Substitutions in an antibody Fv modelled against CheW

Target, the bacterial chemotaxis protein CheW: MDVSQELMLLKKRAKAFSVPLAQEERGEQLAVIRFLLYPETFAIPVASVHEVFSLRDLTVIPGTPEFVLGVMNYRSTIVPVVNLKKLLGIREAGLTEMNKVLLLRNDNMEFGLLCDRILESGFILQDEIQEPPASLSKLGLEFIKGMAGPQTILLDGEALLNSRRLIVDA

Starting antibody Fv: VH: EVQLQQSGAELVKPGASVKLSCTASGFDIKDYYMHWVKQRPEKGLEWIGRIDPDDGDTKYDPKFQDKATITADTSSNTAYLQLSSLTSEDTAVYYCAGPSLFGFEYWGQGTTLTVSS VL: DIQMTQSPASLSASVGETVTITCRASGNVYGYLAWYQQKQGKSPQLLVYNTNTLQDGVPSRFSGSGSGTQYSLKINSLQPEDFGSYYCQHTSTYPFTFGGGTKLEIK

The predicted pose of the binder on its target:
Amino acid sequence: MDVSQELMLLKKRAKAFSVPLAQEERGEQLAVIRFLLYPETFAIPVASVHEVFSLRDLTVIPGTPEFVLGVMNYRSTIVPVVNLKKLLGIREAGLTEMNKVLLLRNDNMEFGLLCDRILESGFILQDEIQEPPASLSKLGLEFIKGMAGPQTILLDGEALLNSRRLIVDA
Amino acid sequence: EVQLQQSGAELVKPGASVKLSCTASGFDIKDYYMHWVKQRPEKGLEWIGRIDPDDGDTKYDPKFQDKATITADTSSNTAYLQLSSLTSEDTAVYYCAGPSLFGFEYWGQGTTLTVSS
Amino acid sequence: DIQMTQSPASLSASVGETVTITCRASGNVYGYLAWYQQKQGKSPQLLVYNTNTLQDGVPSRFSGSGSGTQYSLKINSLQPEDFGSYYCQHTSTYPFTFGGGTKLEIK
């Protein structure tokens, strides 16, 4: 299954669900992609994700922040690749094969999030997003929108795309 | 490697004050909350409070509000717990604990405080 | 403030048995519940966070479950190294209170 085709289909479904319902029983839905960065399951709003693909080549650049794993060539543009666990200050679990990239983009910023596996796409009712725990540090509060149940960490795609921490002068 | 190294055992008289330290290596405490936990054998683990070392903001369990003062020095990567007006009830092992997102992953080795009349 | 009531306070079991420790919160903690193991004379060690996520390096014979105000830690096929004390803790709202603990002893 082509991951890019799956993303396009998910964006079509998200657009269809954003059409107002006649019934007040349904809250607004947030279209997300769930992904694994072992052992954590994350979700990110589809609107923040431009494309998903397999990482081919990664060039390590000296002097970048620790959470920048390197850069990759994406359609003739050099794009930074980010280790989300280092960015969030989470201790990394054992070895995994992180070879999938979620490419995030807005008008001013573009970078890849490296993960182990793209899981499934779907919808989360916005009213069911839990507030994060009070123990969450400043790094977590900056980039975590909440929890979809206690098991799925919902990232704030806009906070990631607007963060000065992720500006890499290349 | 992440480590939290605590100061050594203390023997103090009632009514005195003591300041315990916890120095982190392998991460910058500025980016995380630092916690303190008390343990007496009959009481188990009790959360004292935490500090955000970046701006000095603290939160305490109300039981410790008038007993404990948590501070931090980001230049030395060290958190401190000061205990005042010591009594025998303060005799315990004190742990510092550092963050993970959802639980206390890193713990110091503990500091034994004995308050002896 | 949310209080954590942990039971049993002590538990005797043999190697190879399966045991369950429970933790009840006085209010909803929304799954923000951790379990710690502490061996005699050692610091606590995180076993489980967010109800049922195992910390790296924790054997799969440990499992957590629960929701709302009721949570459990299950240890399948006890090993000699599993004996010690166990504590639950919530981190939903301040203060981050612990349960009273469960001492797991060899029968």

The site centred on CheW Q130 to L139, a loop running into a helix, together with the neighbouring M147, P150, Q151 and I153. E40 and the G89 to R91 loop extended it. Antibody residues are marked heavy or light, all others belong to CheW, and numbering is sequential along each chain. All the structures and effects described here were predicted by a model, and though plausible they remain unverified by experiment.

1. The first step was heavy F102L/light Y32W. Heavy F102, in CDR-H3, had rested against P133, L136, M147 and I153. Light Y32, in CDR-L1, had covered P132, P133 and M147 while hydrogen bonding to Q130 and the E131 backbone. In the presence of the pair, predicted binding appeared greatly diminished, and the starting design remained the parent sequence. The model could no longer place the antibody reliably. Reshaping both aromatics probably spoiled the fit around P133 and M147, though their effects could not be separated.

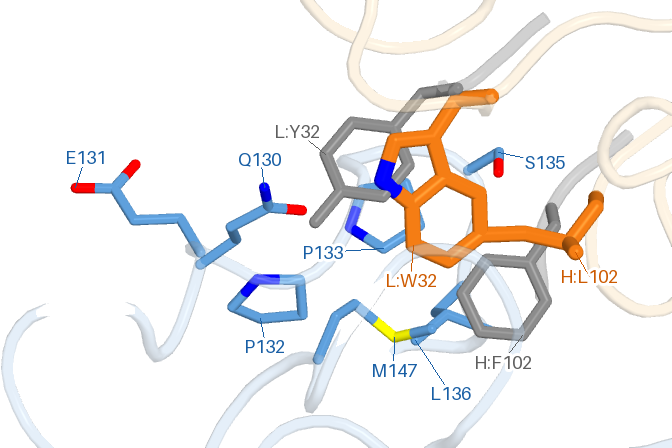
Light Y32W and heavy F102L beside CheW Q130 to P133, S135, L136 and M147, with old side chains gray, new ones orange and target residues blue. Dashes in these pictures mark polar contacts in a single prediction; the text counts only contacts that most of the models share.

2. Light Y94H/F96Y altered CDR-L3, where light Y94 had touched A134 and hydrogen bonded to its backbone, and light F96 had lain against A134 and S135. The computed effect on binding was strongly negative, and the pair was dropped. No dependable binding mode emerged. Both substitutions made the rings more polar, which may have been a poor match for the small, nonpolar A134.

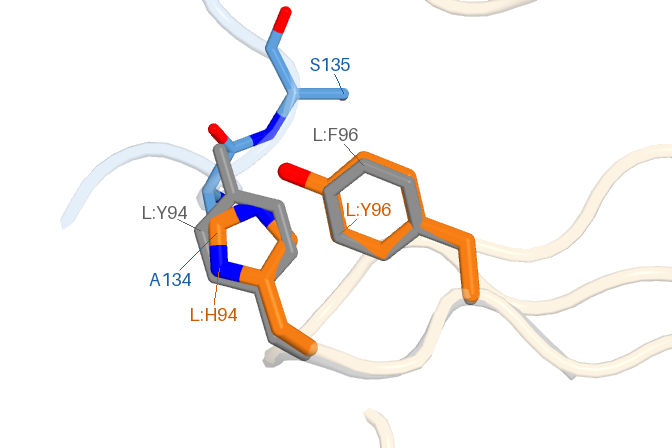
Light Y94H/F96Y, laid onto the parent's pose, beside CheW A134 and S135.

3. Heavy Y32A/light D56N removed a CDR-H1 ring that had leaned on G89 and neutralised a CDR-L2 aspartate that had grazed E92, A93 and G94. Under these substitutions, predicted affinity held about steady, and the parent sequence was kept. Heavy A32 made no lasting contact, while light N56 brushed Y38, R91 and A93. Neither original side chain seemed to contribute much, unless their effects had cancelled.

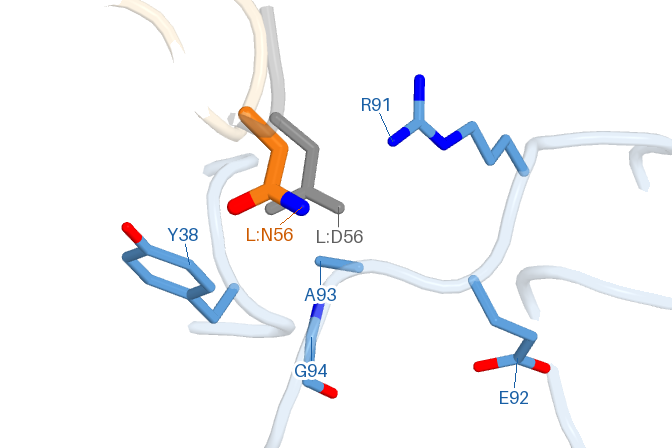
Light D56N near CheW Y38 and R91 to G94.

4. Heavy E105D shortened a CDR-H3 glutamate that had lain against R91 in a salt bridge. With the aspartate present, modelled binding appeared essentially unaffected, and the substitution was not adopted. Heavy D105 still touched R91 but lacked the bridge, presumably for want of reach. That ion pair may have been worth little, as is common where water competes for the charges.

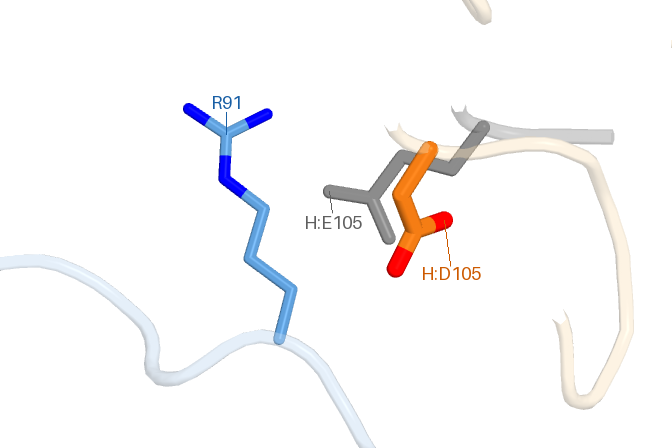
Heavy E105D beside CheW R91.

5. Light Y49F/D56S took the hydroxyl from a framework tyrosine that had contacted and hydrogen bonded to E40, and again changed the aspartate skirting E92 to G94. The effect on predicted binding was sharply negative, so the parent sequence stood. The variant had no trustworthy placement. Since light D56 had tolerated a change in step 3, the likelier cause was leaving the E40 carboxylate without its donor, although the serine could not be cleared.

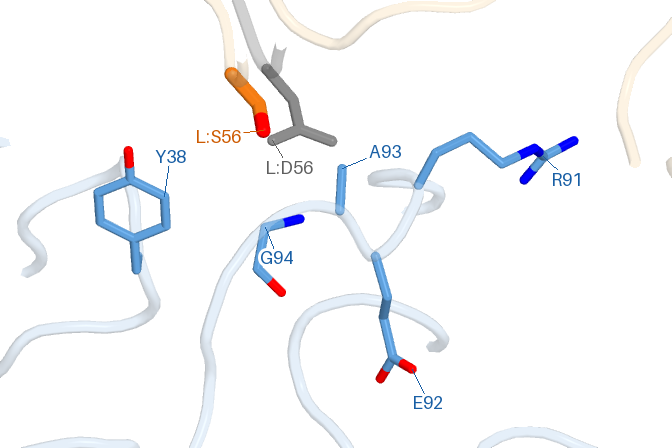
Light D56S near CheW Y38 and R91 to G94.

6. Light N50V/D56K changed the same peripheral aspartate along with a CDR-L2 asparagine. Light N50 had sat against P150, hydrogen bonded to that residue's backbone, and bonded to Q151 through its own backbone. Under this pair, expected affinity went down, and neither was retained. Light V50 touched P150 and Q151 without those bonds, and light K56 only skimmed A93 and G94. Heavy Y33 gained contact with L136 and a hydrogen bond to its backbone, apparently too little to offset the lost polar contacts or any cost of the charge reversal.

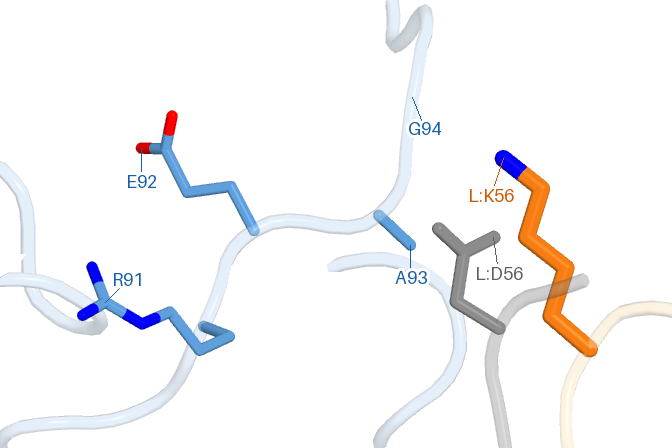
Light D56K near CheW R91 to G94.

7. Heavy D55G/light T91I replaced a CDR-H2 aspartate that had formed a salt bridge with K138, and a CDR-L3 threonine. The threonine had paired backbone to backbone with A134, and had touched and hydrogen bonded to S135. In their presence, predicted binding appeared much weaker, and the parent sequence was unchanged. The model found no convincing complex. Isoleucine brought extra bulk and no hydroxyl to S135, while glycine removed a partner for K138, and either could have been responsible.

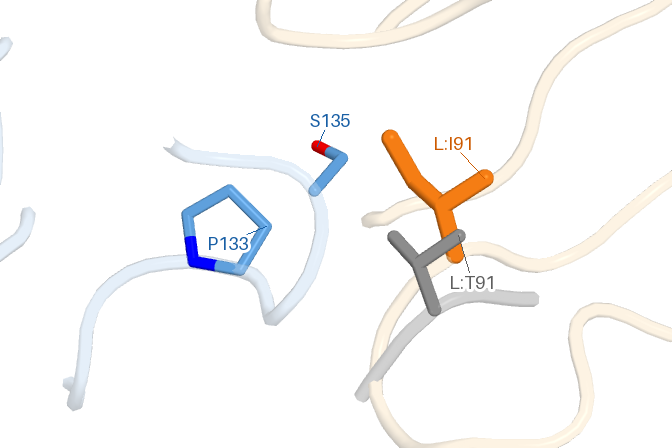
Light T91I beside CheW P133 and S135.

8. Light Y30K exchanged a CDR-L1 tyrosine whose backbone had hydrogen bonded to Q130. Its effect on computed binding was positive, and the variant became the parent sequence. Light K30 made the same backbone bond, so the direct contacts did not explain the gain. A positive charge near E131 may have supplied some longer-range attraction.

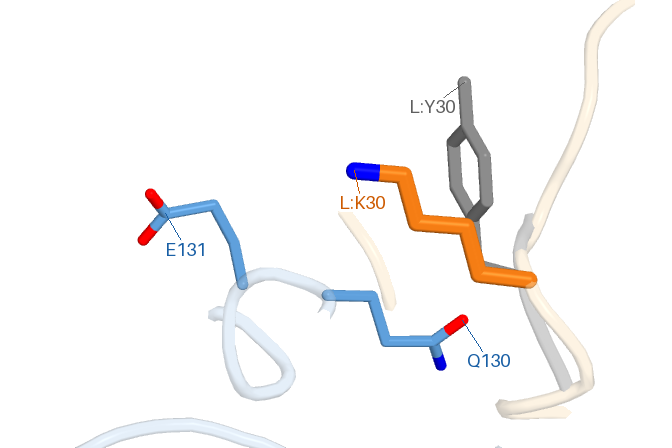
Light Y30K beside CheW Q130 and E131.

9. Heavy E105D was tried on the new parent sequence, in which the glutamate still formed its salt bridge with R91. Under this substitution, modelled affinity again held roughly steady, and the glutamate stayed. The aspartate now scarcely reached R91, which strengthened the inference that the bridge was dispensable.

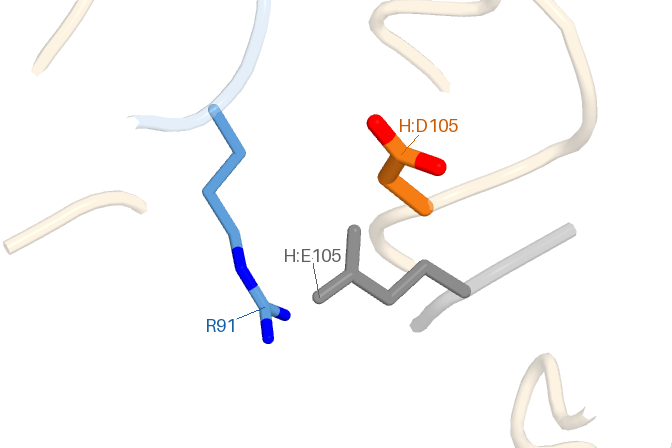
Heavy E105D with CheW R91.

10. Light Y32N put a small amide in place of the ring that now spanned Q130, P132, P133, M147 and P150 and hydrogen bonded to Q130 and the E131 backbone. With asparagine there, predicted binding appeared severely diminished, and the variant was discarded. It had no well-defined position on CheW. This single substitution showed the model's dependence on the tyrosine, probably because a short polar side chain could neither cover the prolines nor reach the same partners.

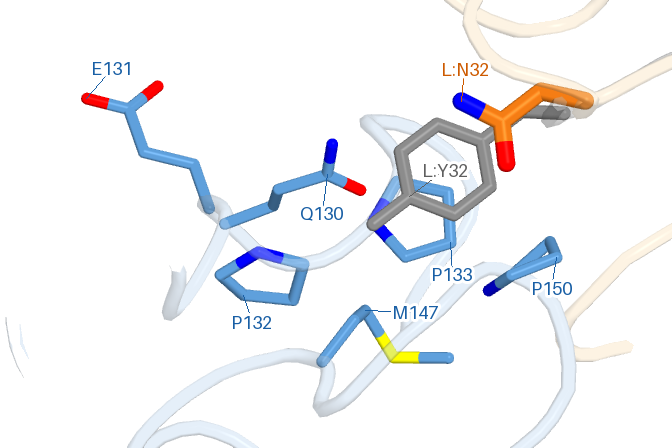
Light Y32N among CheW Q130 to P133, M147 and P150.

11. Light Y32W/T93S enlarged that same ring over the prolines and trimmed a CDR-L3 threonine in glancing contact with A134. The predicted effect on binding was negative, and the parent sequence was retained. Light S93 remained marginal. Light W32 kept the E131 backbone bond and lay against E131 to P133 and M147, but lost Q130 and P150. Light K30 traded its Q130 bond for a salt bridge with E131, while heavy F102 lost M147 and heavy D31 lost L139. The larger indole seemed to fit only by disturbing other contacts.

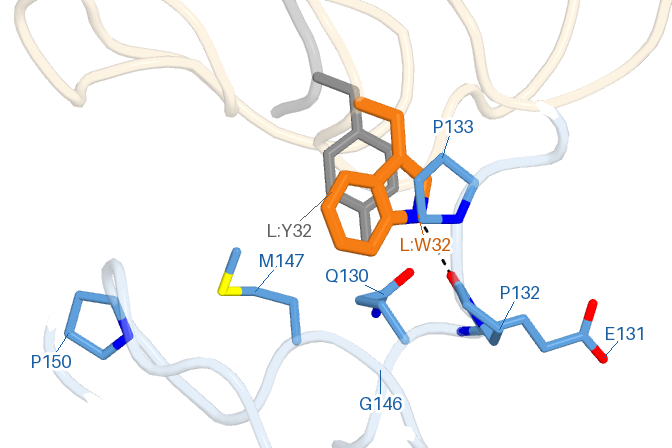
Light Y32W among CheW Q130 to P133, G146, M147 and P150.

12. Heavy D31Y/light Y32W combined the same ring enlargement with replacement of a CDR-H1 aspartate that had rested on L139. Under the pair, computed affinity went down, and it was set aside. Heavy Y31 only brushed E66, S137 and L139. Light W32 sat as in step 11, with light K30 again switching to E131 and heavy F102 leaving M147, and light N50 also lost its bond to P150. The recurring pattern pointed to the tryptophan, without isolating it.

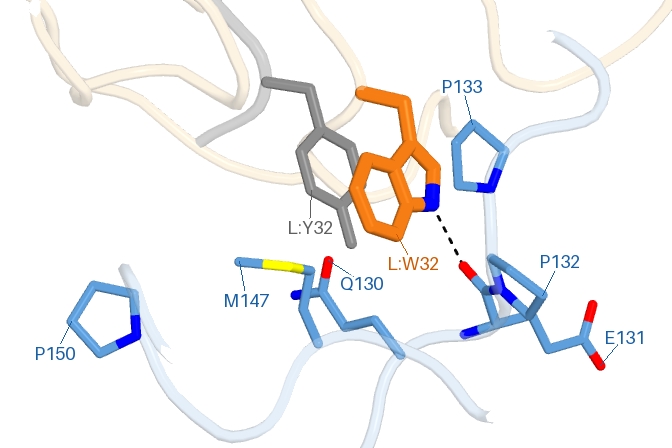
Light Y32W beside CheW Q130 to P133, M147 and P150.

13. Light Y32M offered a flexible hydrophobic chain where tyrosine had covered the prolines and M147 and bonded to Q130 and E131. In its presence, modelled binding appeared greatly reduced, and the tyrosine stayed. No reliable complex was obtained. Hydrophobicity alone seemed insufficient, suggesting that the site needed the flat ring, its hydrogen bonding, or both.

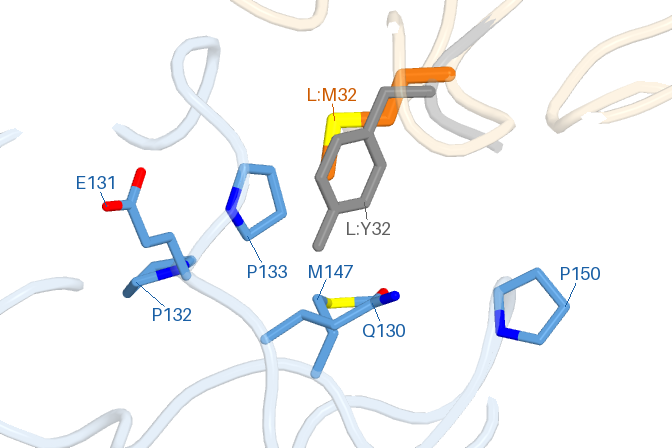
Light Y32M among CheW Q130 to P133, M147 and P150.

14. Light G31I/F96W added bulk at a CDR-L1 glycine that had just reached P150 and at the phenylalanine against A134 and S135. The effect on expected binding was strongly negative, and neither was carried forward. The antibody's placement became uncertain. Crowding at either position was a plausible cause, as was the loss of glycine's backbone freedom next to light Y32.

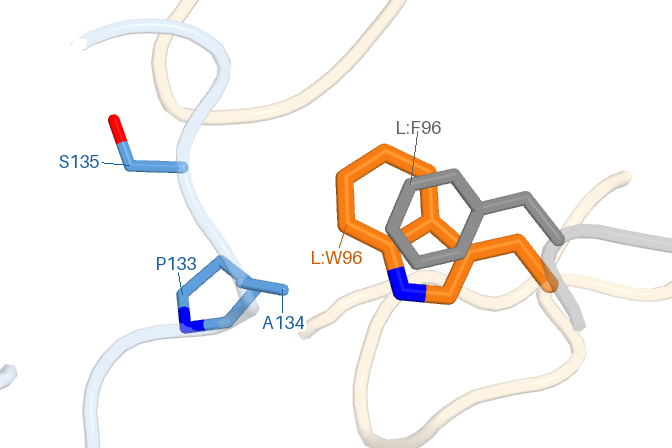
Light F96W beside CheW P133, A134 and S135.

15. Light K30N/Y32W changed the CDR-L1 residues that had hydrogen bonded to Q130, the lysine through its backbone and the tyrosine from its seat on the prolines. Under these substitutions, predicted affinity went down steeply, and the parent sequence stood. Light N30 hardly touched Q130, and light W32 kept P132, P133, M147 and the E131 backbone bond. Light N50 no longer sat against P150, although the backbone of heavy L101 gained a bond to S135. The fall exceeded those in steps 11 and 12, perhaps because no lysine remained to compensate by pairing with E131.

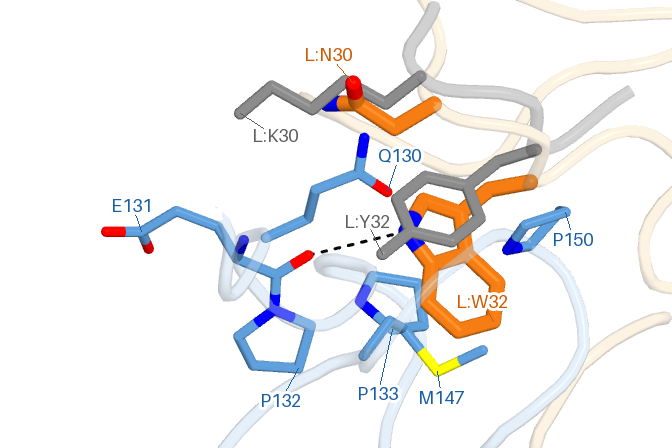
Light K30N/Y32W beside CheW Q130 to P133, M147 and P150.

16. Heavy Y33Q/light N52K replaced a CDR-H1 tyrosine that had lain along S135 to S137 and a CDR-L2 asparagine that had hydrogen bonded to Q151. In their presence, predicted binding appeared enhanced, and both entered the parent sequence. Heavy Q33 touched S135 and hydrogen bonded to the A134 backbone, while light K52 lay against Q151 without the former bond. The heavy D31 backbone gained a bond to S137, heavy Y32 reached I90, and heavy D57 replaced heavy D54 in bridging to K138. The slimmer glutamine may have let the CheW loop settle more favourably, but the credit belonged to the pair.

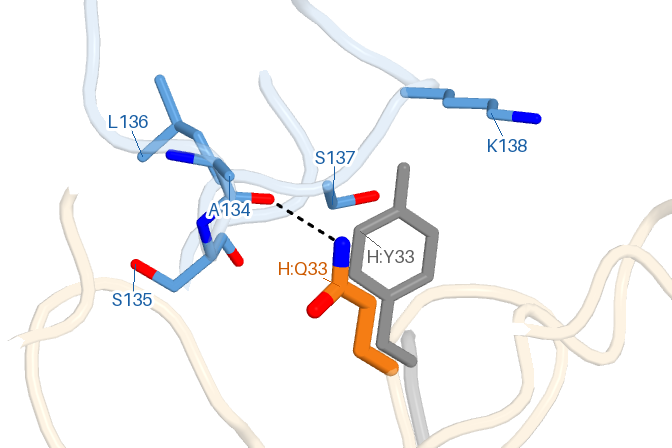
Heavy Y33Q beside CheW A134 to K138.

The best design overall carried heavy Y33Q and light Y30K/N52K. It was predicted to bind far better than the starting Fv, with a confidently modelled interface.

Final sequence: VH: EVQLQQSGAELVKPGASVKLSCTASGFDIKDYQMHWVKQRPEKGLEWIGRIDPDDGDTKYDPKFQDKATITADTSSNTAYLQLSSLTSEDTAVYYCAGPSLFGFEYWGQGTTLTVSS VL: DIQMTQSPASLSASVGETVTITCRASGNVKGYLAWYQQKQGKSPQLLVYNTKTLQDGVPSRFSGSGSGTQYSLKINSLQPEDFGSYYCQHTSTYPFTFGGGTKLEIK

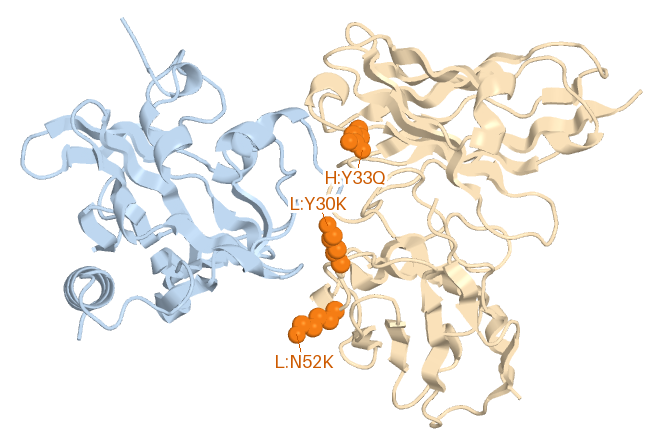
The whole final complex, with CheW pale blue, the antibody pale orange and the side chains that differ from the start as orange spheres.

Taken together, the predictions favoured a binder that followed the Q130 to S135 loop closely, covering its prolines with rings and hydrogen bonding to its backbone. The clearest requirement was tyrosine at light 32: asparagine and methionine were each very costly, and every variant with tryptophan fared worse. Heavy L101 and heavy F102 covered the adjoining hydrophobic surface, and light T91, S92, Y94 and F96 surrounded A134 and S135. Light Y49 and light N50 supplied polar partners for E40 and the P150 backbone. Those of these supporting residues that were changed were changed only in pairs, but the results argued against adding bulk or ring polarity around A134, or removing the hydrogen bonding groups.

The predicted gains came from lysine at light 30, near E131, and from glutamine at heavy 33 combined with lysine at light 52. The favoured design also kept CDR-H2 aspartates around K138. Shortening heavy E105, or trimming heavy Y32 while neutralising light D56, made little difference, so the edge near R91 looked the most tolerant part of the site.